Engineer: Which surface of the target does this nanobody cover?

Analyst: The target is a prevent-host-death family protein from Micrococcales. The nanobody lies across a largely helical patch and an adjoining loop, where aromatic and small nonpolar side chains sit among acidic ones. The structures and binding changes all come from computation, not measurement.

Engineer: Here is the target: MLPAPASPRRDRAQSVQSSELSRNPSRVFAAAERSPVDVTRRDGEDLVLMSKREADARDALLGIAVELIAVATDDRGTLAERMADRFPWMLALGAADRETCARELLDSARASSATRQPHLAVATLTAWRETASALAAGLEGGIVDWFDEPTAVGRP

And the starting nanobody: QVKLEESGGGLVQAGGSLRLSCAASGRTDSLYMMGWFRQTPGKERELVAAIRWDGDKTHYADSVKGRFTISRDNAKSTVYLQMNSLKPEDTAVYYCAARSKEVRYFYWGPGTQVTVSS

Numbering is sequential along each chain, with no antibody scheme. Each mutant is compared with the parent sequence, the best design so far. What does R99V+F106Y do?

Analyst: It comes out far behind in the prediction. In the parent's CDR3, Arg99 forms salt bridges with target Asp97 and Asp148 and a hydrogen bond to the Phe147 backbone. Binder Phe106 rests against target Thr131, Ala134, Leu135 and Phe147. The mutant cannot be placed reliably. Valine removes a charge and tyrosine brings a hydroxyl to a mostly nonpolar spot, so either could be responsible.

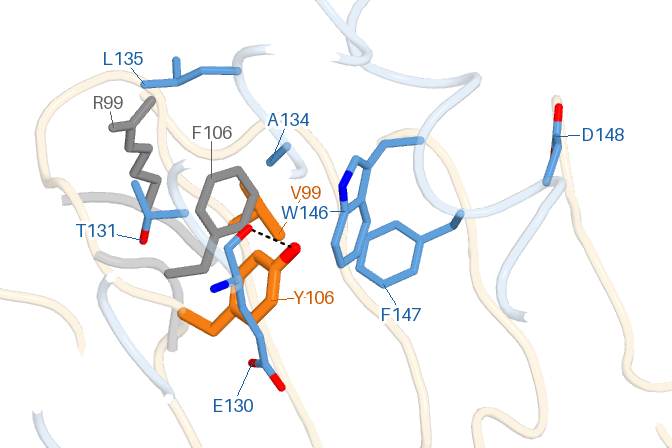
R99V+F106Y is shown near target Thr131, Leu135, Phe147 and Asp148, with old side chains gray, new ones orange and target residues blue. Only one of the repeated predictions is pictured each time, with dashes for its possible hydrogen bonds; a bond that most other predictions lack is treated as absent in the text.

Engineer: What about D54S+Y105R?

Analyst: That is a poorer predicted binder, with no dependable bound structure. In the parent, CDR2's Asp54 touches target Pro150, and CDR3's Tyr105 lies against target Ala127 and Trp128. Arginine may suit that nonpolar surface less than a ring does, though its effect is not separated from the serine's.

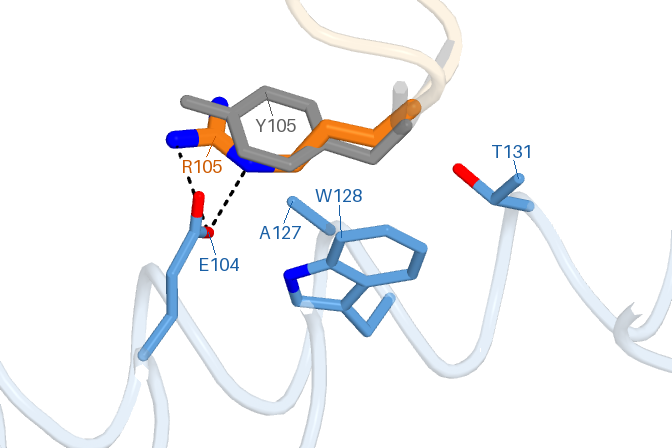
Y105R is shown with target Glu104, Ala127, Trp128 and Thr131.

Engineer: And R104N on its own?

Analyst: It is expected to be a weaker binder. Binder Arg104, in CDR3, lies along target Asp97, Thr100 and Trp128 and pairs its charge with Asp97 and Glu149. The mutant's placement is uncertain, but short, neutral asparagine probably supplies neither the reach nor the charge.

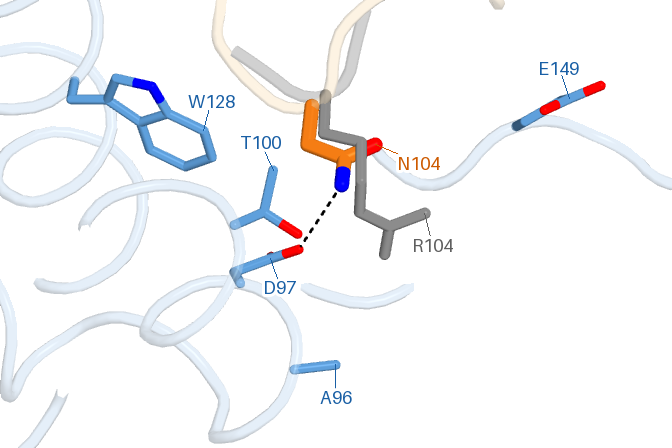
R104N is shown with target Asp97, Thr100, Trp128 and Glu149.

Engineer: How does F106I fare?

Analyst: It is a far poorer predicted binder, and its position on the target is unresolved. Isoleucine is still hydrophobic, so shape seems to matter. A branched side chain may not fill the space the flat ring occupies between the target helix and Phe147, and it could disturb the hydrogen bond from this residue's backbone to target Thr131.

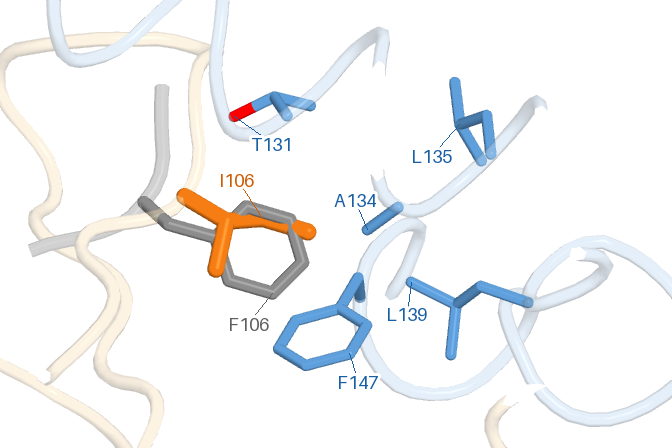
F106I is shown with target Thr131, Ala134, Leu135 and Phe147.

Engineer: What happens with K101R+V103T?

Analyst: This mutant comes out ahead in the prediction and becomes the parent sequence. Both changes are in CDR3. Arg101 touches target Glu149, as the lysine did, keeping a positive charge by an acidic loop. Thr103 grazes target Trp128, whereas valine had no lasting contact. Nearby, binder Tyr105 gains contact with target Thr131. The loop may settle a little differently, but neither change can be credited alone.

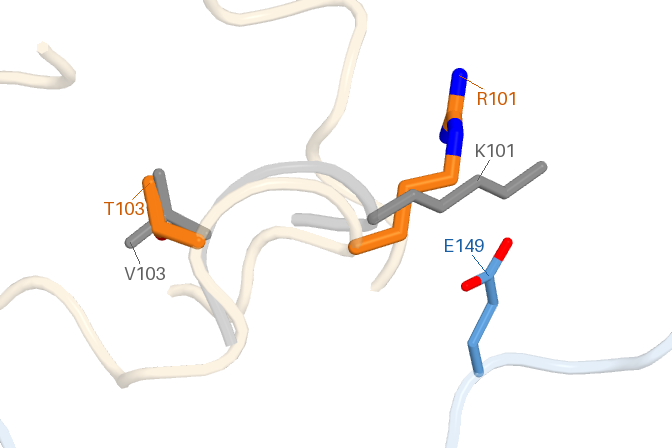
K101R+V103T is shown with target Glu149.

Engineer: What about I51Y+R99L+R101S+Y105F?

Analyst: Expect a much weaker binder, with no trustworthy placement. In the parent, CDR2's Ile51 only brushes target Trp146, while Tyr105 covers target Ala127, Trp128 and Thr131. Leu99 cannot keep the salt bridge to target Asp97, and Ser101 removes the charge beside target Glu149. Losing both arginines near acidic residues is a plausible cause, though nothing isolates it.

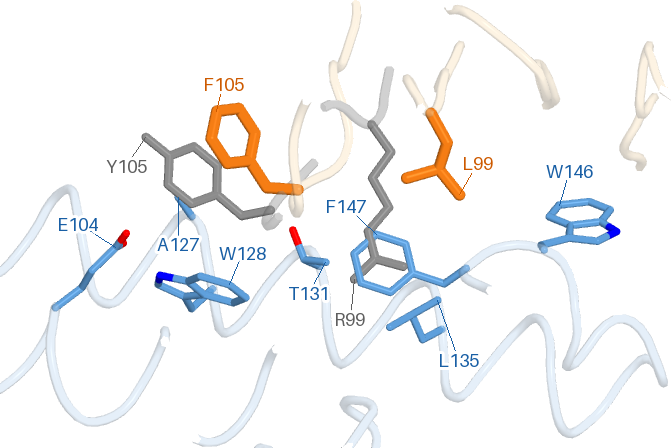
R99L and Y105F are shown with target Ala127, Trp128, Leu135 and Phe147.

Engineer: And T103I+R104Y?

Analyst: In the prediction it falls far behind, and its contacts cannot be assigned. Binder Thr103 has only a glancing contact with target Trp128, but Arg104 forms salt bridges to target Asp97 and Glu149. Tyrosine offers bulk without charge, which makes it the likelier cause, although isoleucine may contribute.

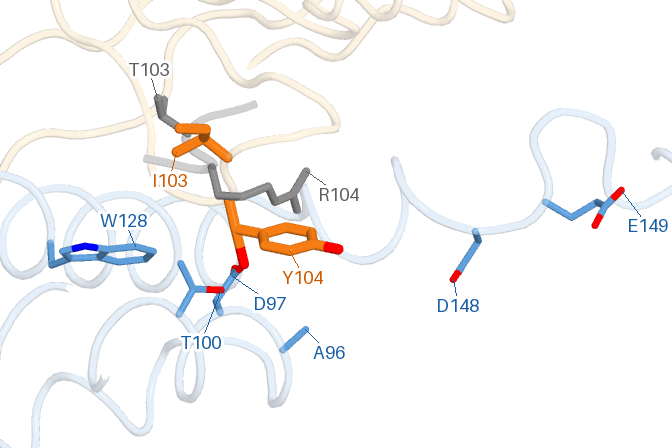
T103I+R104Y is shown with target Asp97, Trp128, Asp148 and Glu149.

Engineer: How about A50I+R52Y+R104L+Y105M?

Analyst: It is a far poorer predicted binder, without a reliable bound arrangement. In the parent's CDR2, Ala50 and Arg52 meet target Trp146, and Arg52 hydrogen-bonds to its backbone. The mutant replaces that donor, the charge of binder Arg104 and the ring of Tyr105 together, so it says little about any single change.

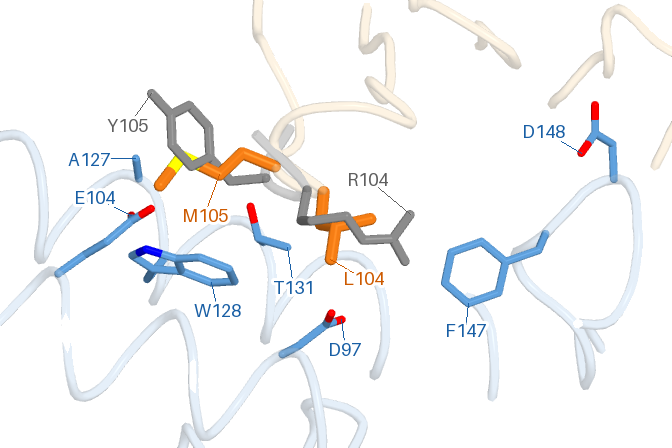
R104L and Y105M are shown with target Asp97, Ala127, Trp128 and Thr131.

Engineer: What does Y105F do alone?

Analyst: It comes out about level in the prediction, so the parent keeps tyrosine. Phenylalanine still lies against target Ala127 and Trp128, though the Thr131 contact goes. The hydroxyl appears dispensable, which suggests that the earlier mutant containing Y105F suffered from its other changes.

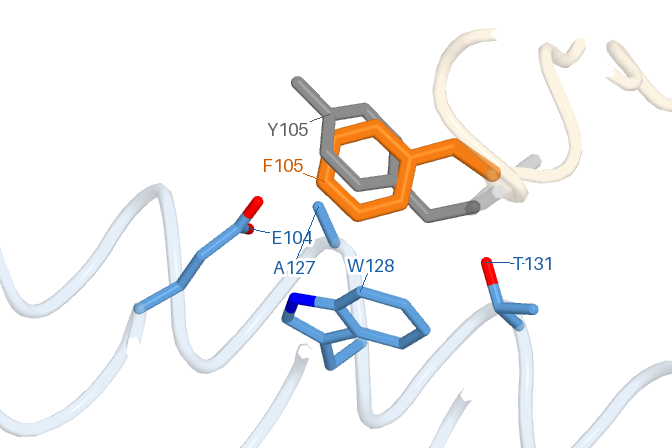
Y105F is shown with target Glu104, Ala127, Trp128 and Thr131.

Engineer: And S100D, in CDR3?

Analyst: That is a better predicted binder, and it becomes the parent sequence. Neither serine nor aspartate holds a steady contact with the target, but other residues shift. Binder Tyr105 gains a hydrogen bond to target Glu104, and binder Trp108 gains one to the backbone of target Glu130. Binder Phe37 trades target Ala134 for Ala137, and binder Tyr32 loses its packing against target Asp148 and Glu149. An indirect effect on loop shape is possible, but the contacts do not establish the cause.

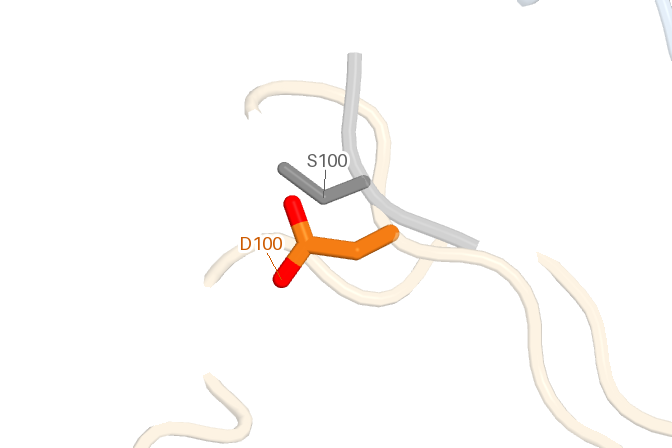
S100D is shown, with no target residue near enough to draw.

Engineer: What comes of L31I+A50I+E102D+Y105L?

Analyst: It is expected to be a stronger binder, and all four changes pass into the parent sequence. Ile50 reaches target Phe147 as well as Trp146, where alanine met only Trp146. Leu105 keeps contact with target Ala127 and Trp128 but gives up the hydrogen bond to target Glu104. Binder positions 31, in CDR1, and 102, in CDR3, have no lasting contact before or after. Elsewhere, binder Phe37 regains target Ala134, and binder Trp108 loses its hydrogen bond. Fuller packing at position 50 could explain the gain, but the changes come together.

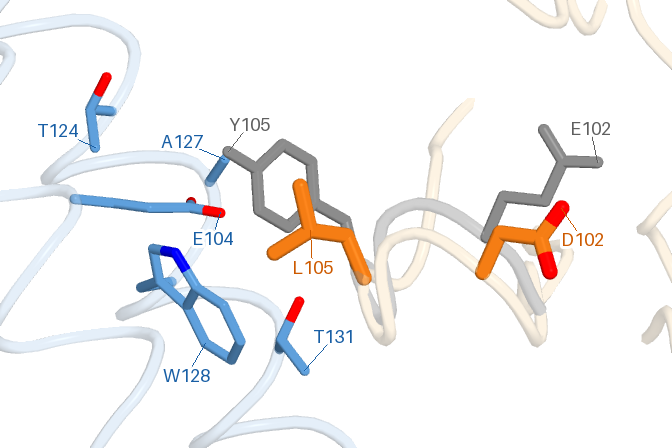
E102D and Y105L are shown with target Glu104, Thr124, Ala127 and Trp128.

Engineer: How does D54I compare?

Analyst: Predicted binding is essentially unchanged, and aspartate stays. Binder Asp54 touches target Pro150, while isoleucine makes no stable contact, so that interaction probably contributes little. This also hints that arginine was the costlier change in D54S+Y105R, although the parent differed.

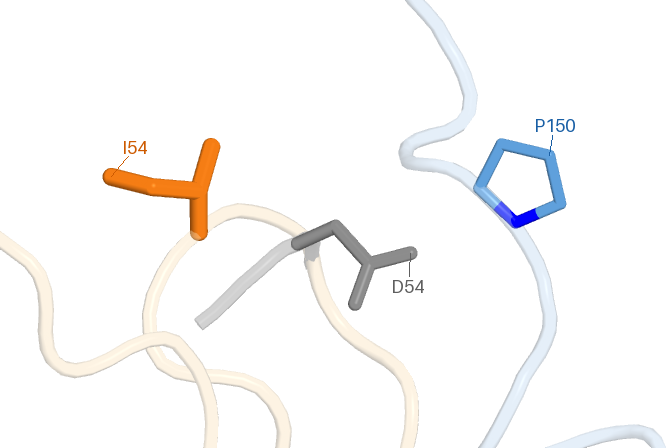
D54I is shown with target Pro150.

Engineer: And I50F?

Analyst: The two are about even in the prediction, so isoleucine remains. Both side chains lie against target Trp146 and Phe147. The site seems to accept either a branched or an aromatic hydrophobic group, with no evident reward for extra size.

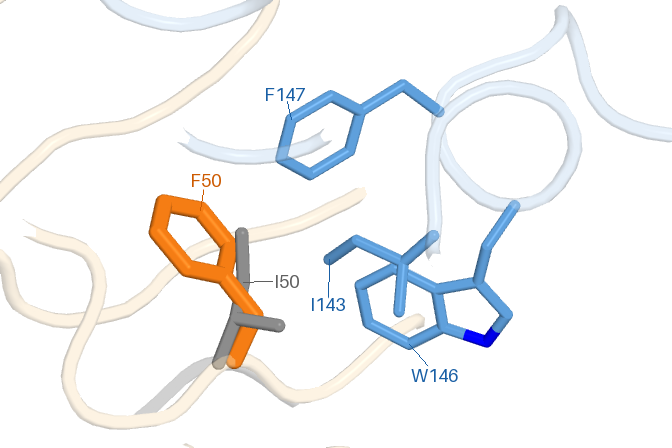
I50F is shown with target Ile143, Trp146 and Phe147.

Engineer: What about R104I?

Analyst: It comes out far behind in the prediction. Isoleucine still touches target Asp97 and Trp128, but the salt bridge to Asp97 is gone. With the same neighbors retained, the lost charge is the likeliest explanation. That fits the mutants carrying asparagine, tyrosine or leucine here, all uncharged.

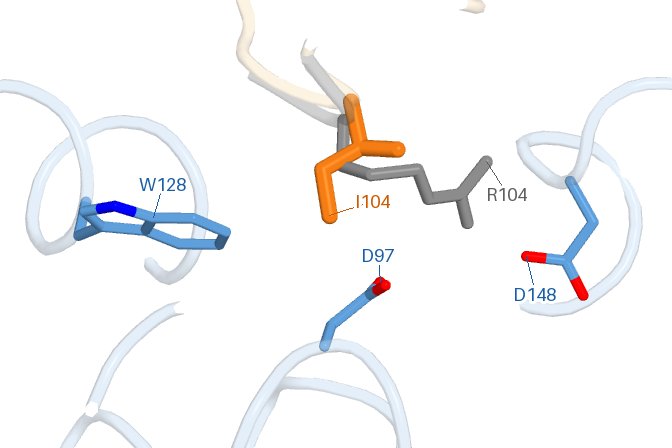
R104I is shown with target Asp97, Trp128 and Asp148.

Engineer: What does K57I+H59W+R99F+F106D do?

Analyst: It is expected to be a much weaker binder, and no convincing complex emerges. In the parent's CDR2, Lys57 skims target Trp146 and His59 rests on target Ile143. Binder Arg99 pairs with target Asp97 and lies against Leu135. Phenylalanine cannot form that salt bridge, and Asp106 would put a charge where a ring meets mostly nonpolar surface. Both look costly, but their shares are unknown.

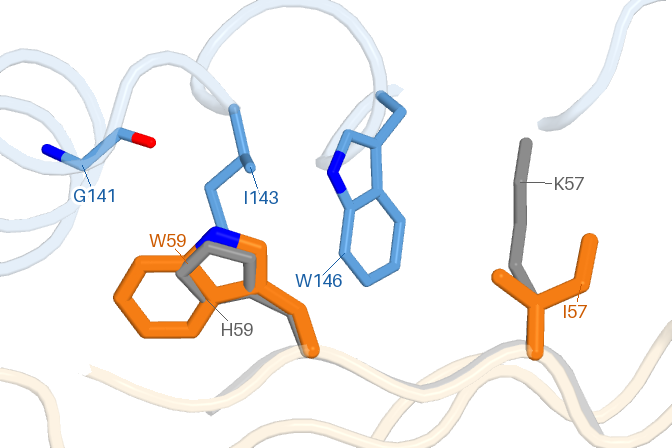
K57I and H59W are shown near target Gly141, Ile143 and Trp146, with the mutant laid onto the earlier design's pose.

Engineer: And I31N?

Analyst: It is a poorer predicted binder, so isoleucine stays. Neither residue has a steady contact with the target, so the contacts do not explain it. A hydrophobic side chain may help support CDR1, but that is conjecture.

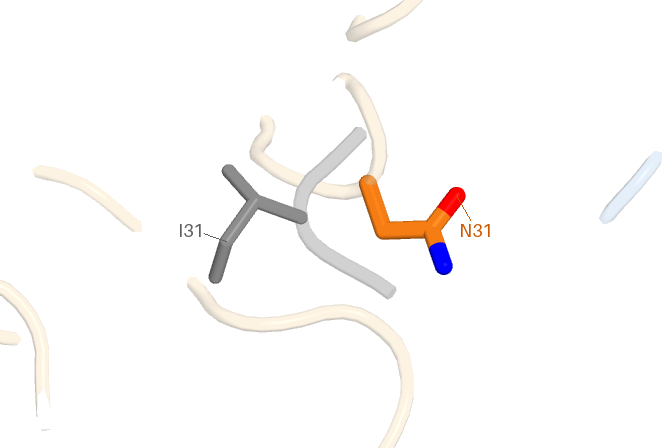
I31N is shown, with no target residue close enough to appear.

Engineer: Which design is best overall?

Analyst: The one carrying L31I+A50I+S100D+K101R+E102D+V103T+Y105L. It is a far better predicted binder than the starting nanobody, and its interface is modelled with confidence.

Its sequence is: QVKLEESGGGLVQAGGSLRLSCAASGRTDSIYMMGWFRQTPGKERELVAIIRWDGDKTHYADSVKGRFTISRDNAKSTVYLQMNSLKPEDTAVYYCAARDRDTRLFYWGPGTQVTVSS

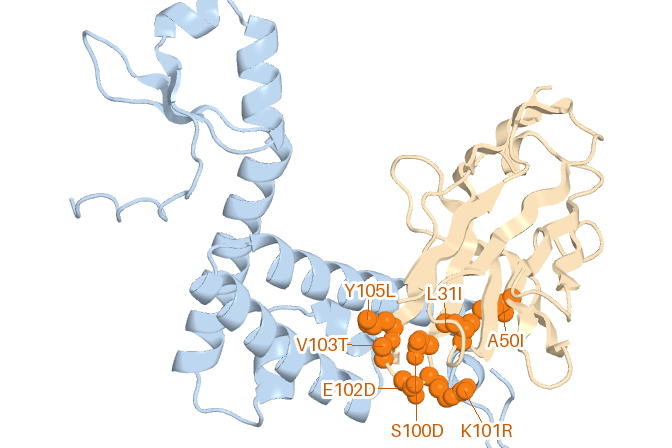
The whole final complex is shown with the target pale blue, the binder pale orange and side chains that differ from the start as orange spheres.

Engineer: So what does this target want from a binder?

Analyst: The predictions favor positive charge at target Asp97 and well-fitted nonpolar packing beside it. The clearest preferences in the binder are Arg104, for its salt bridge, and Phe106, for its fit against target Thr131, Ala134, Leu135 and Phe147. Binder Arg99 also pairs with Asp97 and looks worth keeping, though it is only ever replaced alongside other residues.

There is more freedom at binder position 50, where isoleucine or phenylalanine covers target Trp146 and Phe147, and at 105, where tyrosine, phenylalanine or leucine covers target Ala127 and Trp128. Binder Arg52 adds a hydrogen bond to the target backbone, and framework residues Phe37, Leu47 and Trp108 extend the packing. Away from direct contact, the predictions favor aspartate over serine at binder position 100 and isoleucine over asparagine at 31. Above all, they argue against removing the charge at binder position 104 or giving up the ring at 106, even for a hydrophobic replacement.